Mutating a helical minibinder against a minor structural protein

The target was a minor structural protein, or possibly one domain of it, with this sequence: MGHTVGNGQCYAASAEYSGYLGGCGLGAGTKYGFSHVVGDTSSAADIGSSYDWKAVGWKVIFNPSYNQLVTGAIVNIKRGGQWGTGWTVDAVYGHTGIIYGLSGGKIQTYEQNAEQGQIIAKYNRIYFNSSIASIVIPPK

The starting binder had 63 residues: QSLREAFEEFRRSGSPEAFERFAEAFDRFLEGPSSSEEDEEDEPNLMKYIVYYINYLRRGLPF

The site combined a helical patch of the target (A13, E16, Y17, Y20 and L21), strand residues (Y100, Y110 and K122) and loop residues (G2, H3, T71 and I120). The binder met it mainly with nonpolar side chains from helices 2 and 3, and binder D27 formed a salt bridge with target K122. All structures and effects on binding were computed predictions, not measurements. Each trial mutated the parent sequence, meaning the best binder up to that point, and was compared with it.

Trial 1, L30G/L46E, replaced two leucines. L30 in helix 2 had rested against target Y110 and I120, and L46 in helix 3 against the same I120. The predicted effect was strongly negative, and the binder could not be placed reliably. Removing one side chain and charging the other probably disrupted the nonpolar cover over target I120.

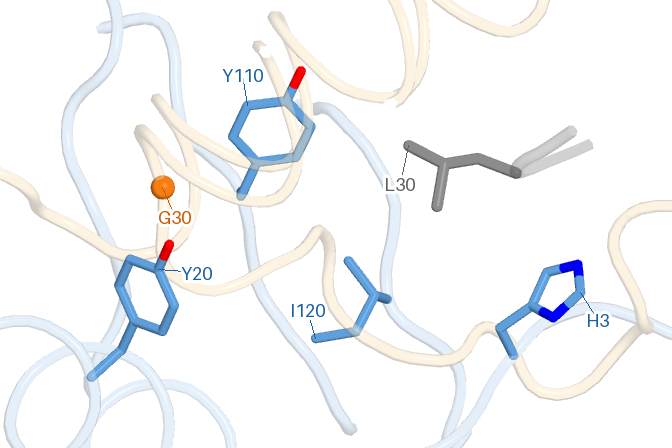
L30G is overlaid on the parent pose near target H3, Y110 and I120, with the old side chain gray, the new residue orange and target residues blue. These views use one predicted model apiece and draw its polar contacts as dashes; some don't hold up in repeat predictions, and the text doesn't count them.

Trial 2 made M47Q/R58L in helix 3. M47 had lain across target A13, E16, Y17 and Y20, while R58 had touched target T71 and hydrogen-bonded to its backbone. The variant was predicted to bind far more weakly, with no dependable binding geometry. Glutamine is more polar than methionine, and a leucine side chain cannot donate a hydrogen bond, so either change could have mattered.

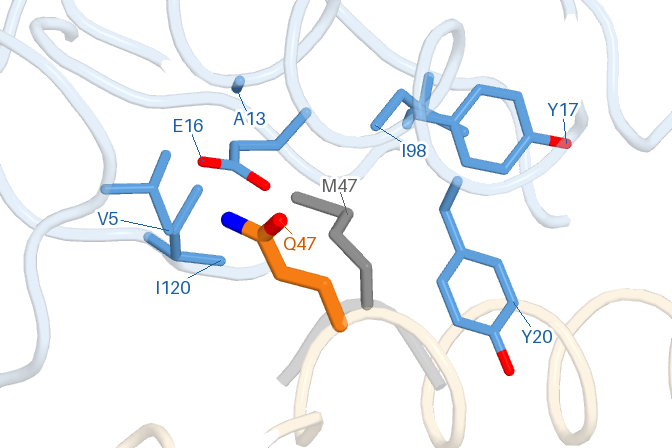
M47Q is overlaid on the parent pose among target A13, E16, Y17 and Y20.

In trial 3, V51A/Y53A shortened two side chains of helix 3. V51 had contacted target Y17, Y20 and L21, and Y53 had leaned on target Y100 and Y110 and hydrogen-bonded to K122. The predicted effect was negative. A51 reached only target Y20, and A53 made no lasting contact. Binder M47 and L57 lost target Y20 and Y100, respectively, though binder L46 gained target V5. Looser packing along the helix was a plausible cause.

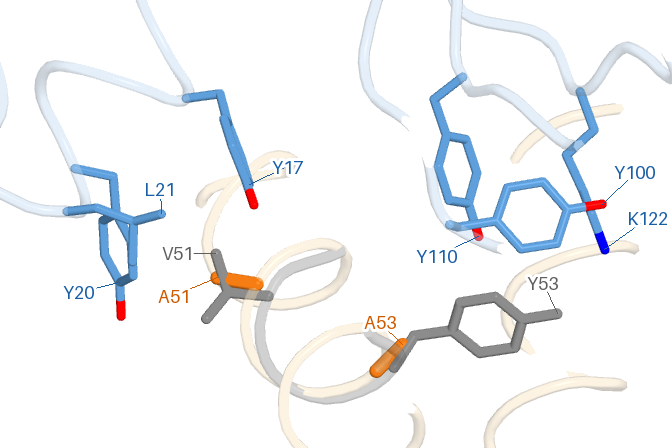
V51A/Y53A is shown with target Y17, Y20, L21, Y100, Y110 and K122.

Trial 4 combined F29H/D39E/L46V/V51L. F29 in helix 2 had held target H3 through packing and a backbone hydrogen bond, and D39 in helix 3 had grazed that histidine. L46 had met target I120, and V51 the target's helical patch. Predicted binding was much weaker, and the arrangement of the complex was uncertain. Even conservative swaps may have spoiled a close fit, though no single mutation could be blamed.

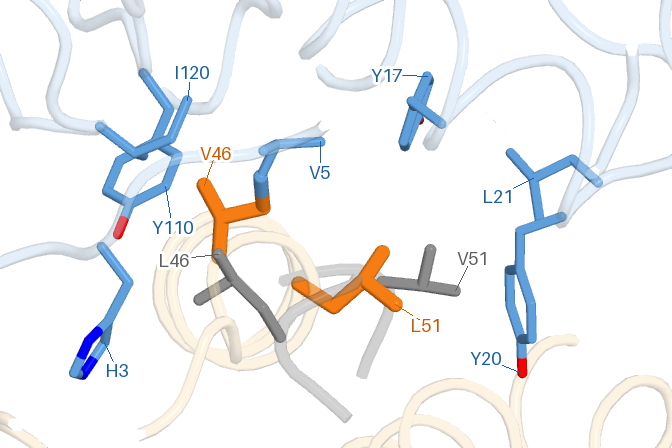
L46V/V51L appears beside target Y17, Y20, L21 and I120.

Trial 5 introduced F29S/P33W/M47F/R58L. F29 had contacted target H3, loop residue P33 had brushed target M1, M47 had covered the helical patch, and R58 had bonded to target T71. The predicted effect was strongly negative. No trustworthy complex emerged, perhaps because several separate parts of the interface were disturbed together.

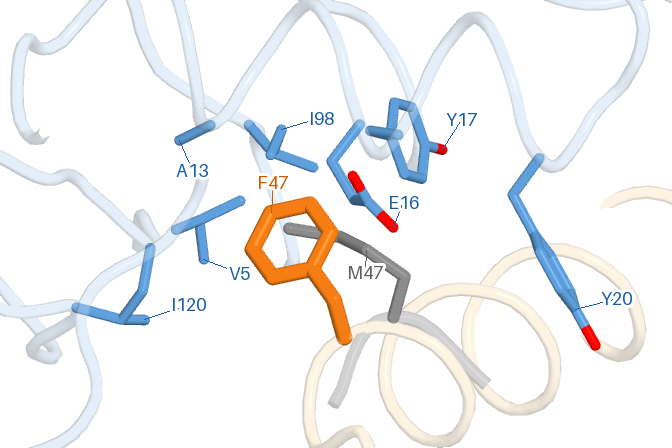
M47F is shown among target A13, E16, Y17 and Y20.

Trial 6, M47W/R58W, put tryptophans in place of the methionine on the helical patch and the arginine at target T71. This variant was predicted to bind much more weakly. W47 extended to target V5, I98 and I120, and W58 touched target V70, T71, I137, P138 and K140 without the backbone hydrogen bond. Wider contact apparently did not make up for awkward bulk or the missing bond.

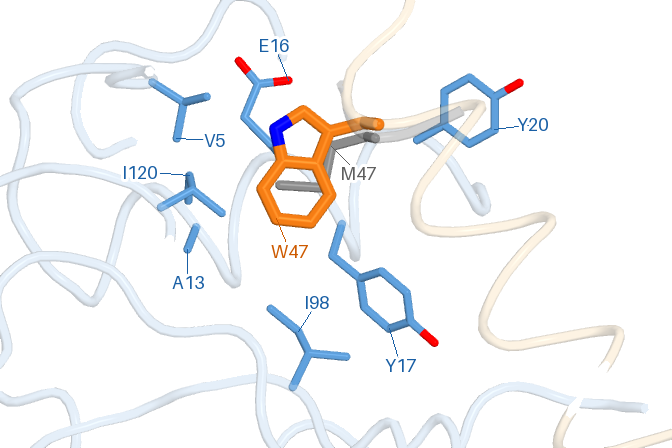
M47W is drawn with target V5, A13, E16, Y17, I98 and I120.

In trial 7, L30H/F63W changed the leucine against target Y110 and I120 and the binder's terminal phenylalanine, which had only skimmed target T71 and K140. The predicted effect was strongly negative, leaving the binder's position unresolved. A polar histidine may have suited the leucine's surroundings poorly, although the larger terminal ring could also have contributed.

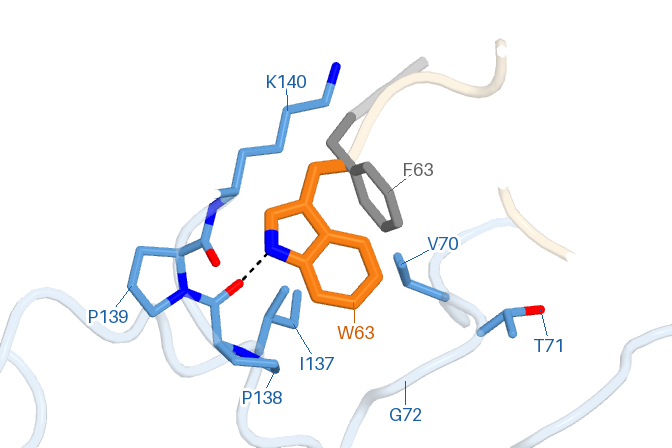
F63W appears near target T71, I137, P138 and K140.

Trial 8 made M47F/K48L/V51A/P62K. M47 and V51 had shared the helical patch, K48 had lain against target Y20, and loop residue P62 had no regular partner. Much weaker binding was predicted. F47 spread to target V5 and I120, L48 kept target Y20, A51 lost target Y17 and L21, and K62 stayed free. Binder R58 also lost its hydrogen bond to target T71. Adding bulk at one turn while removing it at the next may have unseated helix 3.

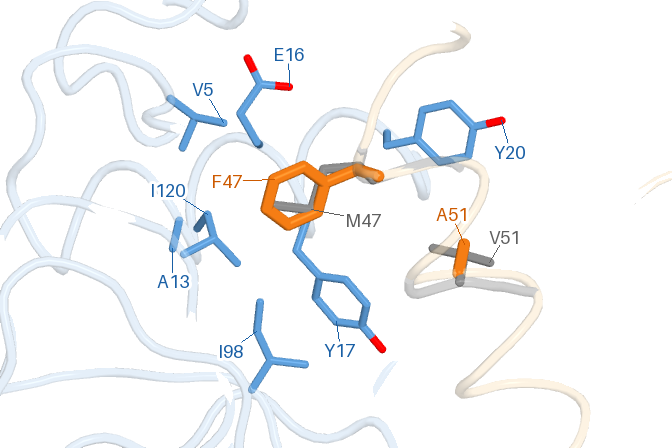
M47F/V51A is shown with target V5, E16, Y17, Y20 and I120.

Trial 9, L46S/I54E, altered the leucine on target I120 and a helix 3 isoleucine that had packed against target Y17 and Y100. The predicted effect was strongly negative, and no reliable placement was found. Serine offers little nonpolar surface, and burying glutamate between aromatic rings would probably have been costly.

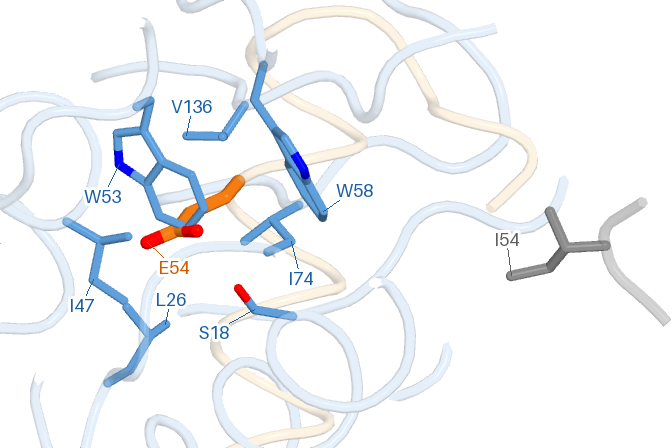
I54E is overlaid on the parent pose, with target S18, L26, I74 and V136 among the residues drawn.

Trial 10 introduced E43S/L61K, in helix 3 and the terminal loop, respectively. Neither old residue had consistently touched the target. The variant was predicted to bind more tightly and became the parent sequence. S43 lightly touched target H3, while K61 remained off the interface. Binder L46 gained target H3 and V5, and binder R59 gained a hydrogen bond to the backbone of target K140, although binder M47 lost target Y20. The benefit may have been indirect, through the settling of neighboring residues.

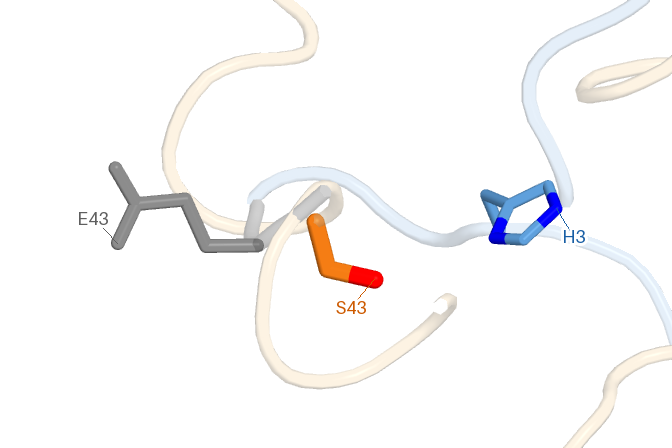
E43S is shown beside target H3, with the earlier binder overlaid on the new pose.

Trial 11 applied F29E/M47G/I54G/L57F to this parent. F29 had contacted target H3; M47, target E16 and Y17; I54, target Y17, Y100 and Y110; and L57, target Y100. The predicted effect was strongly negative, with no convincing bound arrangement. The glycines probably removed packing and destabilized helix 3, though their share could not be separated from the other changes.

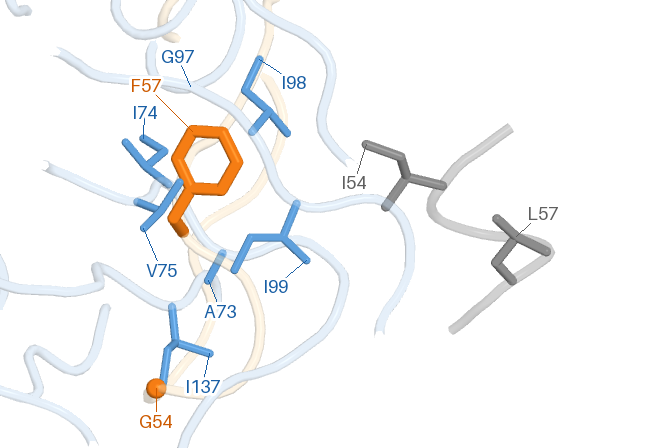
I54G/L57F is overlaid on the parent pose, with target I74, I98, I99 and I137 drawn.

Trial 12 combined S34P/P44K/Y53A/R59F. Loop residue S34 had grazed target M1, G2 and H3, and P44 in helix 3 had no stable contact. Y53 had rested on target Y100 and Y110, while R59 had touched target K140 and bonded to the backbone there and at P139. The predicted effect was positive, and all four mutations were carried forward. P34 settled against target H3, and F59 against target K140 without the hydrogen bonds. K44 and A53 had no steady partners, and binder L46 lost target V5. Adding proline to a loop and removing one from a helix may have steadied the binder's shape.

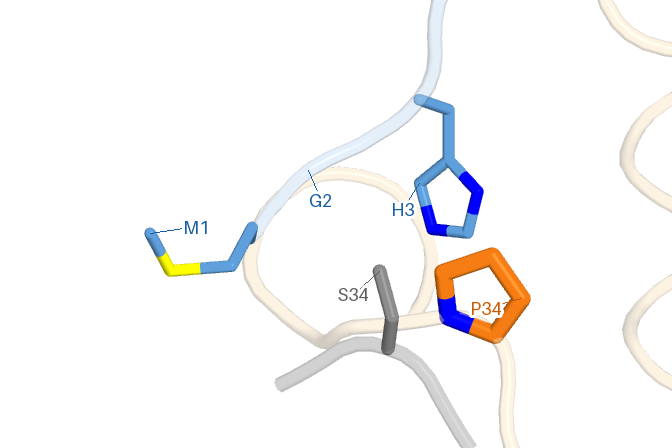
S34P appears with target M1, G2 and H3.

In trial 13, F29E/M47Y replaced the phenylalanine on target H3 and the methionine on target E16 and Y17. The variant was predicted to bind far more weakly. E29 still touched and hydrogen-bonded to target H3, and Y47 reached target V5 and I120 and bonded to the backbone of target A13. However, binder P34 lost target H3, and binder F63 lost target Y20. The new charge or the larger ring may have displaced these neighboring contacts.

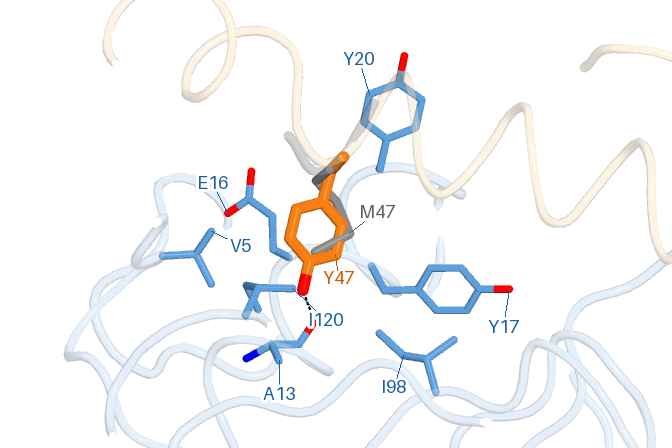
M47Y is drawn among target V5, A13, E16, Y17 and I120.

Trial 14 made L46M/I54M/R58S/F63D. L46 had touched target H3 and I120, and I54 target Y17 and Y100. R58 had bonded to the target backbone at T71 and P138, and F63 lay on target Y20 and L21 in this parent. The predicted effect was strongly negative. M46 kept the same partners and M54 added target T71, G72 and I98, but S58 scarcely reached the target and D63 disengaged. Binder L57 and F59 also lost their contacts. Losing the arginine's bonds and the terminal ring's packing probably outweighed any gain.

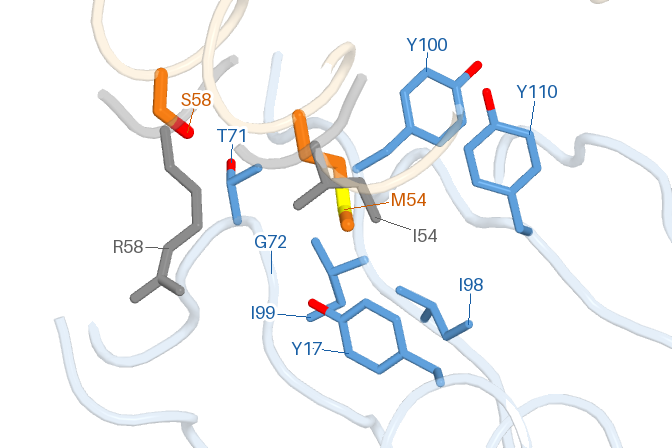
I54M/R58S is shown with target Y17, T71, G72, I98 and Y100.

Trial 15, F26R/V51F, changed a helix 2 phenylalanine resting on target Y110 and the valine against target Y17, Y20 and L21. Predicted binding was much weaker. R26 hydrogen-bonded to target Y110 but sat near the positive charge of target K122. F51 lost target Y17, and binder L57 and F63 lost their packing, while binder Y52 gained target Y20. Charge repulsion and crowding were both plausible causes.

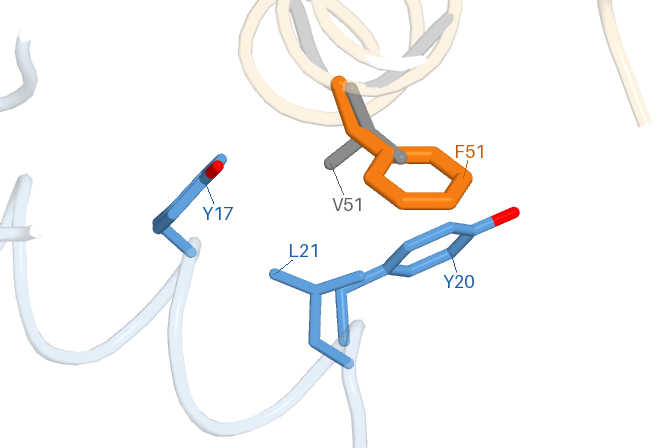
V51F appears beside target Y17, Y20 and L21.

Trial 16, P34G/A53Y, replaced the proline on target H3 and restored tyrosine where alanine had made no lasting contact. The predicted effect was roughly neutral, so the parent sequence was kept. G34 only brushed target M1, and Y53 again met target Y100 and Y110. The changes may have offset each other, or neither may have mattered much.

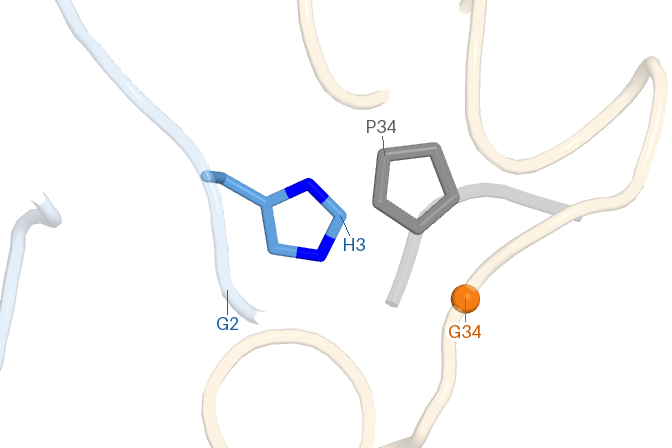
P34G is shown with target G2 and H3.

The best design carried S34P/E43S/P44K/Y53A/R59F/L61K, had a confidently modelled interface and was predicted to bind more tightly than the starting binder: QSLREAFEEFRRSGSPEAFERFAEAFDRFLEGPPSSEEDEEDSKNLMKYIVYAINYLRFGKPF

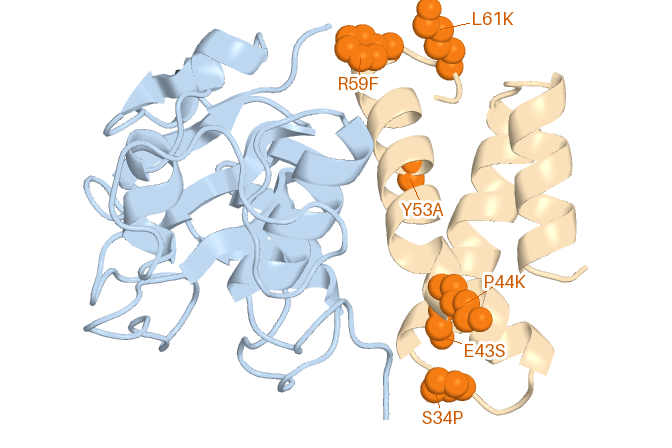
The final complex is shown with the target pale blue, the binder pale orange and the side chains that differ from the start as orange spheres.

The predictions favored keeping the binder's nonpolar core: aromatic F26 and F29 against target Y110 and H3, respectively; aliphatic L30, L46 and I50 around target Y110 and I120; flexible M47 and compact V51 on the helical patch; and I54 and L57 on target Y100. Around that core, the best design kept acidic D27 opposite target K122, R58 donating hydrogen bonds to the target backbone, and aromatic F63 on target Y20 and L21. Predicted gains came from changes mostly at the rim, and binder position 53 did not require a ring. Because mutations always came in groups, these preferences remained inferences. The predictions disfavored variants with aromatic residues at binder position 47, a resized side chain at 51, no arginine at 58, or glycine, polar or charged residues in the core, even when the new side chains touched more of the target.